# A minibinder against a Brevibacterium YbjN domain protein

A tryptophan on a β-strand, with a second tryptophan and a tyrosine close by, marked the binding site on the target, a YbjN domain-containing protein from Brevibacterium. All structures and binding effects described here were computed, and none was measured in a laboratory.

Target sequence: MARFKKKPEAPAEVTLERIAQSLQSKDINHQLFESEDGHPATLFVPVDDVQITIMLDGGWLWVSGKRFDTPLTQERGPEVLGWLNSFMSSTRFGTGVVTLDTDTGCYDLHYNAYFPVEEGLHDDQLDEYILAGVNCVLDDVVSFCSHFQIPVTPG

Starting minibinder, 92 residues: MNYETVLLYENDDFRISARVDEEEKTLKVTWTDKETGKKKTATIKLIPSSDTGKFDNDYVVYKINFAVHLFRQNGGLDFSKFKGENIEVTDE

Structure prediction before any mutation:
């Protein structure tokens, strides 16, 4: 036992307020959208063309990155799915899904990181999870865009 | 029309697909072993909008992606943790 070491605080409930405080402490711009129709409230974190949404649902912290309005049309489907399968096989963190937007005929990419938080987190753990989730979804969306030569906005 | 079976992930060994059932108000995400044809399905309850009676597409996609996440962690992640909540898992 190390001398003069403070006893660690017990983990506390994870809340959107604590998540917002973590984002604010890192100067990360965000906007709260209130709960609606039984869906959880969300924190919206726009980074260039990647729309990041953070929410708490079912005892999980959800960090979701979305890239839409790609130039990838339906005929590119096998190529897009092939990339996603290969990319996810090479990584264990984060999960991606592509969907075809029927209005535009183009693919959207959704990349998400999930963290179990039912037992609560210390502040340092929460900060680490948020940063890991945000960086994961950003890096993975950028990798998608780079592979398919989709323009990357300044960031 | 978003209700047909959608292929989400496929490699040489398995595929993952999803389907929304509007009458049951459920999302079914199915893992299929390509060699044996055996299936494991996660059934997730969906909450329609009180204004429109329709599901929020982004929220459905979040749930799809969550089910894929759980399947990818297969062997280490037990869906039974979510029984009695929004997820029921069946083997076929």
């Amino acid at each position: 036992m190390a001398r003069f070491k403070k006893k660690p605080e017990a983990p506390a409930e994870v809340t959107l307020e604590r998540i917002a405080q973590s984002l604010q402490s890192k100067d990360i711009n965000h906007q709260l959208f209130e709960s609606e129709d039984g869906h959880p409230a969300t924190l919206f974190v726009p980074v260039d063309d990647v729309q990041i949404t953070i929410m708490l649902d079912g005892g999980w912290l959800w960090v979701s990155g979305k890239r839409f309005d790609t130039p990838l049309t339906q005929e590119r489907g096998p190529e897009v799915l092939g990339w996603l399968n290969s990319f996810m096989s090479s990584t264990r963190f984060g999960t991606g899904v592509v969907t075809l937007d029927t209005d535009t005929g183009c693919y959207d990419l959704h990349y998400n990181a999930y963290f179990p938080v039912e037992e609560g987190l210390h502040d340092d753990q929460l900060d680490e999870y948020i940063l890991a989730g945000v960086n994961c979804v950003l890096d993975d969306v950028v990798s998608f865009c780079s592979h398919f030569q989709i323009p990357v906005t300044p960031g | 029309m978003n209700y047909e079976t959608v292929l989400l992930y496929e490699n040489d060994d398995f595929r993952i697909s999803a389907r929304v059932d509007e009458e049951e108000k459920t999302l079914k995400v199915t893992w299929t072993d390509k060699e044996t044809g055996k299936k494991k399905t996660a059934t997730i309850k969906l909450i329609p909008s009180s204004d429109t009676g329709k599901f929020d597409n982004d929220y459905v996609v979040y749930k799809i992606n969550f089910a894929v996440h759980l399947f990818r962690q297969n062997g280490g992640l037990d869906f039974s943790k979510f029984k009695g909540e929004n997820i029921e898992v069946t083997d076929e």

The binder's first helix lay across the target's strands, its first strand met a target helix, and its loops reached the edges of the site. Each variant was built on, and compared with, the best design so far, called the working design.

## The flanking strand and the main helix

The predicted interaction between the target and the L8K/S50G variant suffered. In the binder's first strand, K8 gained a backbone hydrogen bond to target N85, but loop residue G50 lost serine's hydrogen bonds to target D37. The binder also shifted, and its Y9 lost contact with target N85, M88 and S89. These losses probably outweighed the new bond.

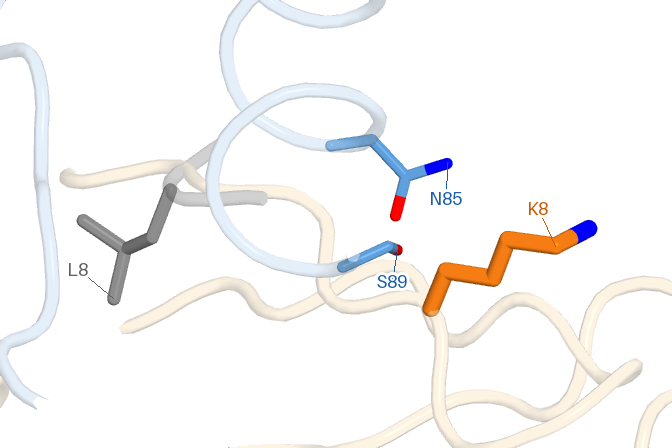
L8K near target N85 and S89, with the old binder laid onto the new pose, the old side chain gray, the new one orange and target residues blue. Each close-up shows one of several predicted models, with close polar atoms joined by dashes; the text goes by what most predictions agree on, which may be fewer bonds.

Against the target, N65K/F82D made for a far worse predicted binder. Helix residue N65 had hydrogen-bonded to the backbone of target T95 and nestled against T95, V97 and N112, while loop residue F82 had rested on target W60. The variant could not be placed reliably, perhaps because both sites were poorly suited to a charge.

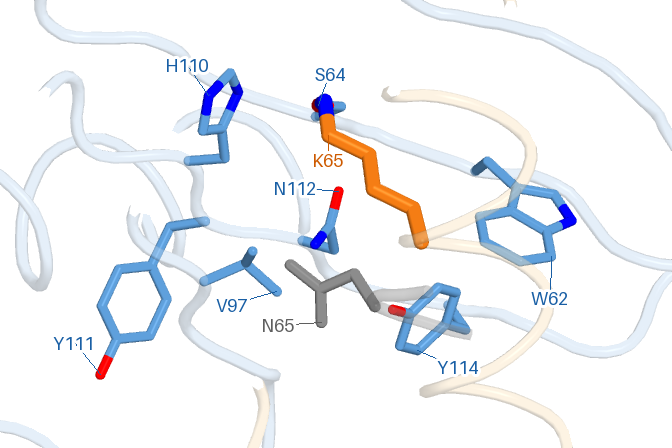
N65K among target V97, H110, N112 and Y114.

The V68Q/R72I variant's modelled binding underperformed the working design, and its position was uncertain. On the helix, V68 had touched target T95. R72 had hydrogen-bonded to T95 and to the target backbone at M88, T91 and G94, which an isoleucine side chain cannot do.

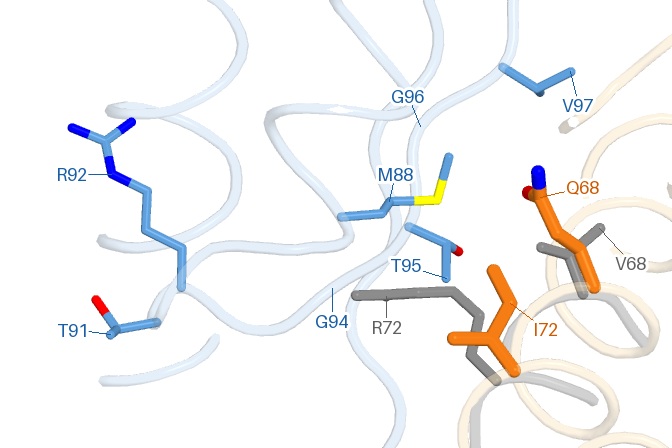
R72I and V68Q beside target M88, T91, G94 and T95.

I47T/V61T yielded a binder predicted to be about equivalent to the working design, and was not kept. Loop position 47 still only grazed the target. On the helix, threonine, close to valine in shape, preserved the packing against target T99 and H110.

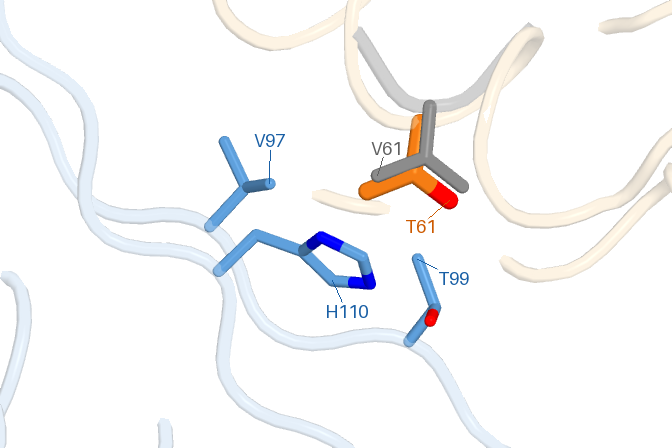
V61T with target V97, T99 and H110.

Computed affinity was sharply down for D58T/N65Q/H69Q/R72Q. These helix mutations removed the charge that paired D58 with target K66, the H69 ring that lay against target T95 and Y114, and the original hydrogen-bonding side chains at 65 and 72. No dependable complex emerged, suggesting that polarity alone could not replace their particular shapes and charges.

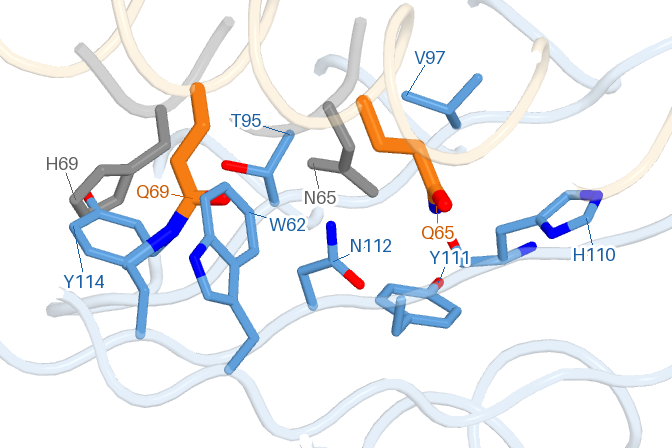
N65Q and H69Q near target T95, V97, N112 and Y114.

## The helix over the aromatic patch and adjoining loop

For the F66L/R72M variant, predicted affinity declined steeply, with no clear binding mode. Binder F66 had fitted against the target's aromatic W60, W62 and Y114. Leucine offered less surface there, and methionine lacked arginine's hydrogen-bond donors, so either could have contributed.

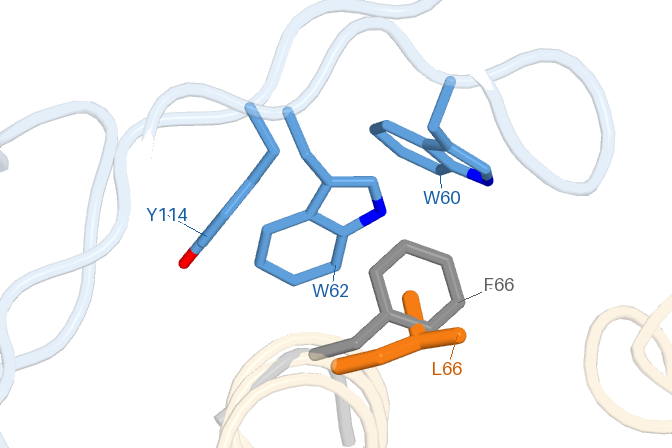
F66L facing target W60, W62 and Y114.

The modelled interaction with the L8Q/K63T/I64F/R72S variant suffered badly, leaving its placement unresolved. Binder L8 and I64 had been peripheral, whereas K63 had formed a salt bridge with target D57 and leaned on target W62. Shortening K63 and R72 was the likelier cause, though the added bulk at 64 could not be excluded.

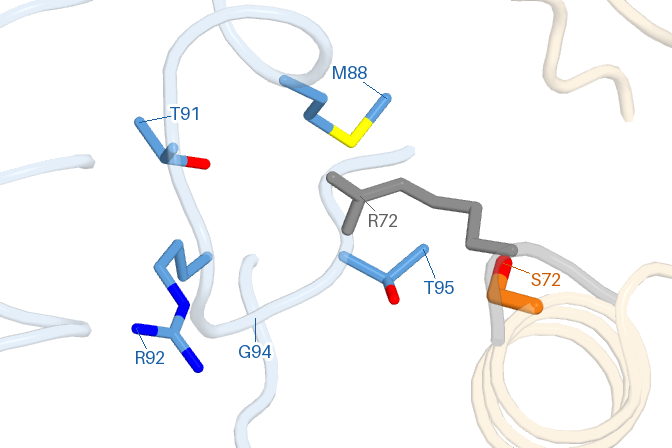
R72S beside target M88, T91, G94 and T95.

F66Y/R72W made for a much poorer binder in the prediction, with no trustworthy geometry. Tyrosine added a hydroxyl to the ring that had faced the target's aromatic patch. Tryptophan, though large, probably could not reproduce arginine's flexible reach toward the target's backbone carbonyls.

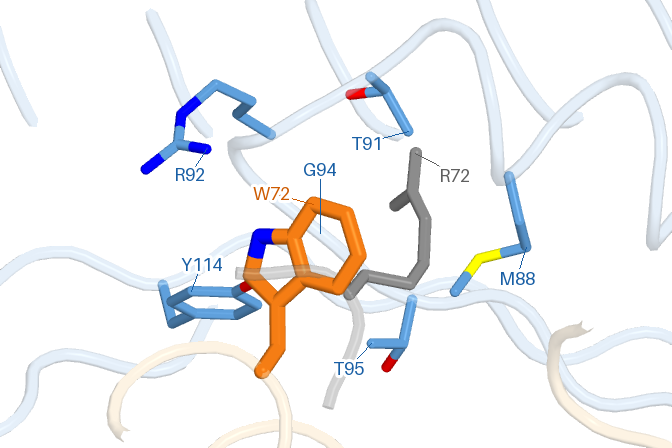
R72W with target M88, T91, T95 and Y114.

The E10L/S49K/D56S/Y62T variant's predicted binding fell short of the working design. Helix residue Y62 had hydrogen-bonded to target T53 and Y114 and covered M55, W62 and S64; threonine kept only the W62 contact. The strand and loop mutations gave up hydrogen bonds to target N85 and D37 and packing on H39. Binder Y9, Y59 and R72 also lost hydrogen bonds, so the damage was widely spread.

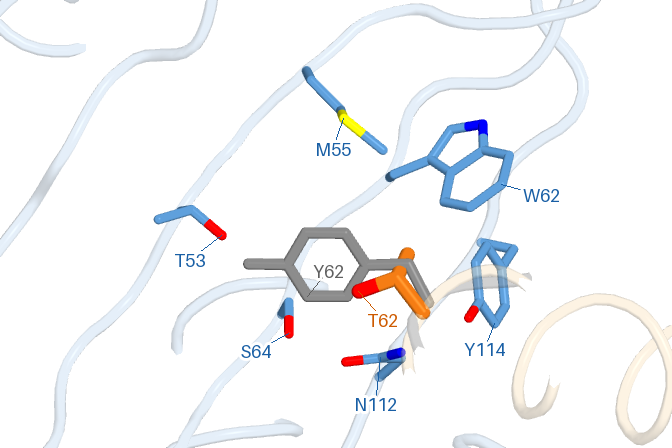
Y62T over target T53, M55, W62 and S64.

S49R/F66V yielded a looser predicted binder. V66 still reached target W62 but no longer W60 or Y114, and loop residue R49 lost serine's hydrogen bond to target D37 without forming a salt bridge. Gains elsewhere, including a backbone hydrogen bond from binder I47 to target H39, apparently did not compensate.

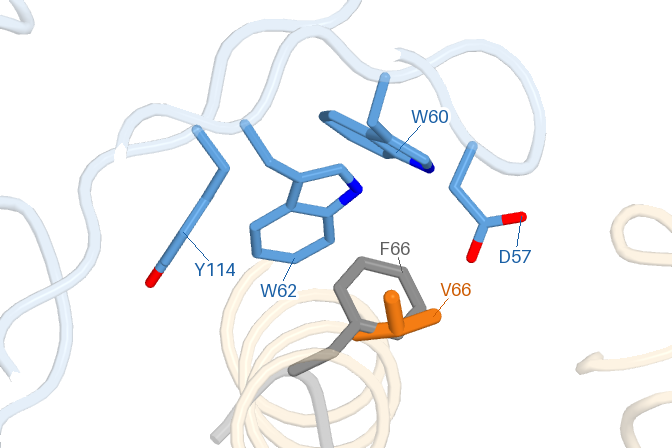
F66V near target W60, W62 and Y114.

Computed affinity was down for F66Q/F82L. Q66 kept its contacts with target Y114 but left both tryptophans, and L82 made no lasting contact where phenylalanine had met target W60. Together with the valine result, this suggested that spanning the patch took a broad ring at binder position 66.

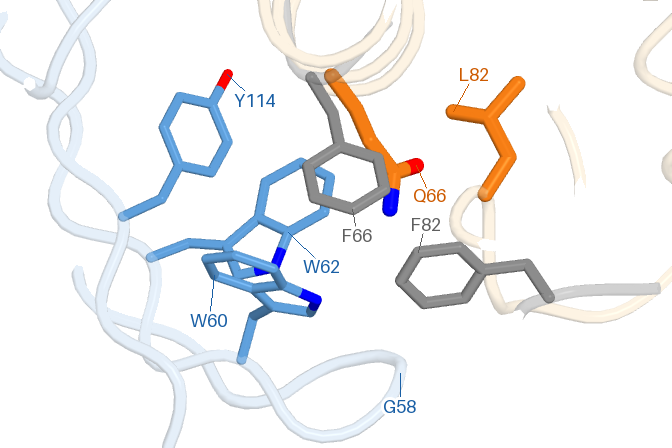
F66Q and F82L with target G58, W60, W62 and Y114.

For the I47L/R72V variant, expected affinity declined, and the binder had no well-defined position. Because I47 had only brushed the target loop from D37 to H39, the more plausible cause was valine's inability to replace the R72 hydrogen bonds.

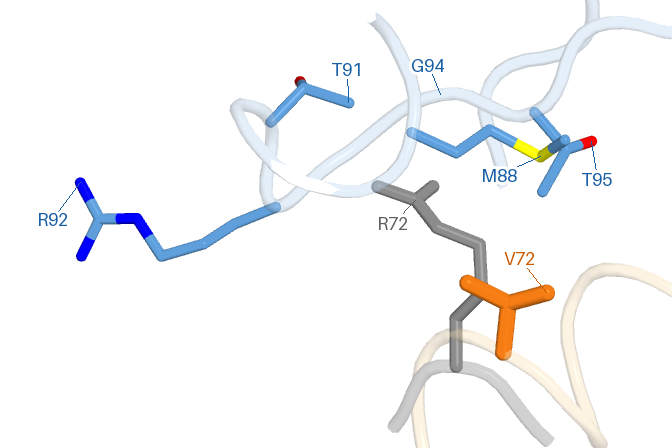
R72V beside target M88, T91, G94 and T95.

The predicted interaction with the S50H/N65I variant suffered severely, and the complex could not be modelled with confidence. Binder S50 had hydrogen-bonded to target D37. At 65, a branched, nonpolar side chain replaced the amide that had bonded to the backbone of target T95, possibly leaving that backbone without a partner.

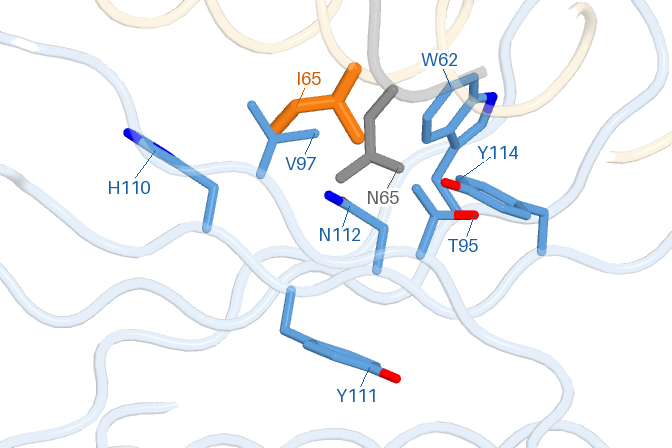
N65I among target T95, V97, H110 and N112.

## The helix and the loops at the rim

Against the target, Y59V/I64S/R72Y/F82L made for a far weaker predicted binder, whose orientation was unclear. Besides replacing R72 and the peripheral I64, it removed the Y59 ring, which had touched target H39 and P40 and hydrogen-bonded to D57, and the F82 ring from target W60. Their separate costs could not be distinguished.

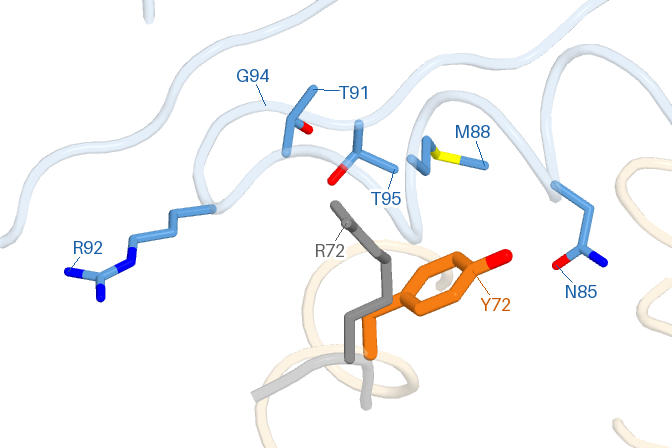
R72Y near target N85, M88, T91 and T95.

The S50Q/K63Y/I64L/Q73V variant's predicted binding outperformed the working design, until then still the starting sequence. On the helix, Y63 exchanged lysine's salt bridge with target D57 for a hydrogen bond and packed against target M55 and D57 as well as W62. Q50 kept a backbone hydrogen bond to target D37, while L64 and V73 made no persistent contact. Nearby, binder Y59 moved its hydrogen bond from target D57 to the P40 backbone, and binder S49 lost its bond to target D37.

Tyrosine plausibly suited this mixed nonpolar and acidic surface, although no variant tested it alone. All four mutations were carried forward.

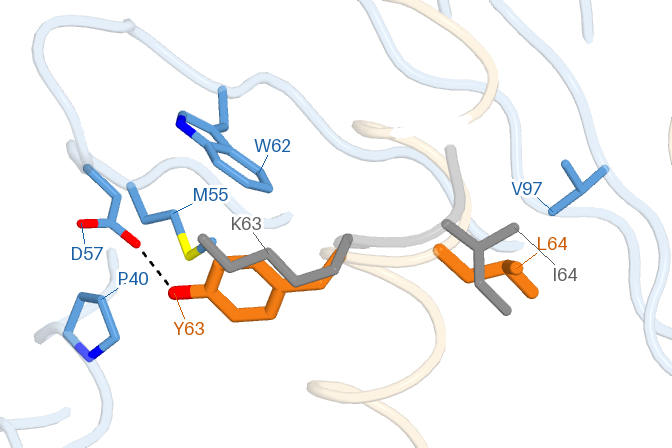
K63Y and I64L with target M55, D57, W62 and V97.

K81Y/N86Y, applied to this new working design, yielded a looser binder in the model. Loop residue Y81 lay against target W60 but lost the backbone hydrogen bond that K81 had made to it. Y86 only skimmed target G38, and binder I47 lost its packing there. The added rings seemed not to repay these losses.

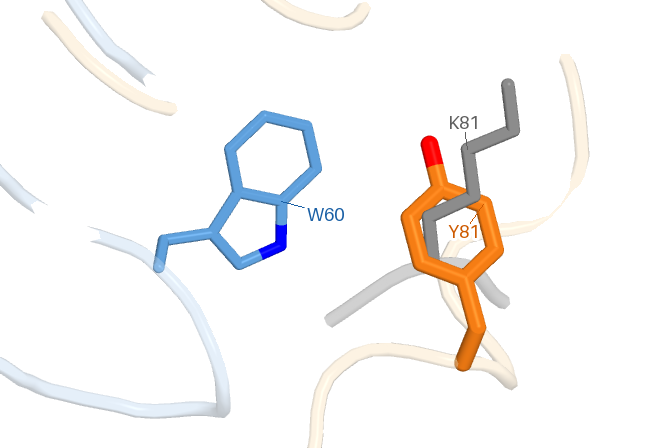
K81Y beside target W60.

Computed affinity was far down for Y62R/Y63H/F66Y/R72Q, and no reliable arrangement was found. The mutations altered the binder's aromatic cluster around target W62, introducing a charge at position 62, and shortened the side chain at 72. Both packing and backbone recognition probably suffered.

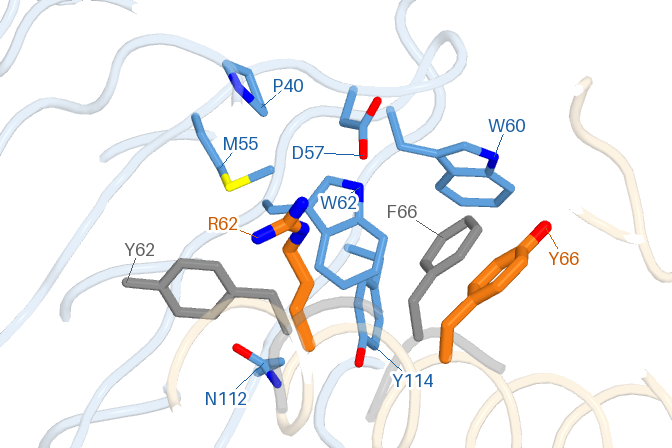
Y62R and F66Y near target M55, W60, W62 and Y114.

For the L70H/F82Y variant, predicted affinity improved, and both mutations were kept. Loop residue Y82 retained phenylalanine's packing on target D57 and G58 and added a hydrogen bond to D57, whose carboxylate is a natural partner for a hydroxyl. On the helix, H70 rested on target W60 as leucine had. Binder D56 gained contact with target H39 and binder V73 a backbone hydrogen bond to target R92, although the Y59 bond to target P40 and N65 packing on target Y114 disappeared. The new hydroxyl was a plausible explanation, but its effect was not separated from that of H70.

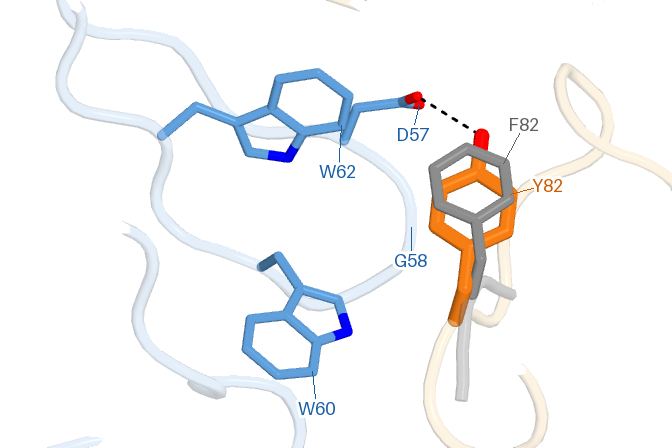
F82Y with target D57, G58, W60 and W62.

## The whole interface

The best design carried S50Q, K63Y, I64L, L70H, Q73V and F82Y. It was predicted to bind far better than the start, with a confidently modelled interface.

Final sequence: MNYETVLLYENDDFRISARVDEEEKTLKVTWTDKETGKKKTATIKLIPSQDTGKFDNDYVVYYLNFAVHHFRVNGGLDFSKYKGENIEVTDE

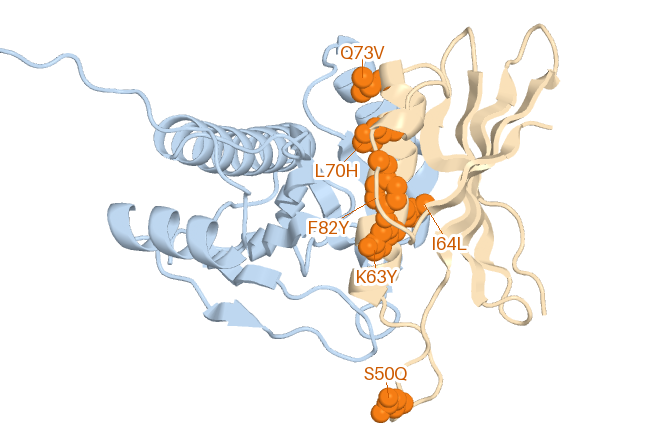
The final complex, with the target pale blue, the binder pale orange and side chains that differ from the start as orange spheres.

The predictions favored a binder helix presenting aromatic rings, Y62, Y63 and F66, to the target surface formed by M55, W60, W62 and Y114. They also favored N65 and R72, whose side chains hydrogen-bonded to the target backbone. Every variant replacing either fared worse and lost a reliable placement, although each carried other mutations too. Binder D58, paired with target K66, and binder H69, against target T95 and Y114, supported this core.

At the rim, the favored designs offered target D57 tyrosines at binder positions 63 and 82, combining packing with hydrogen bonding, while position 61 tolerated valine or threonine. The changes to avoid, on these predictions, were shrinking the rings at 62 and 66, replacing N65 or R72 even with other polar residues, and altering the flanking strand and loops in ways that gave up established contacts for little in return.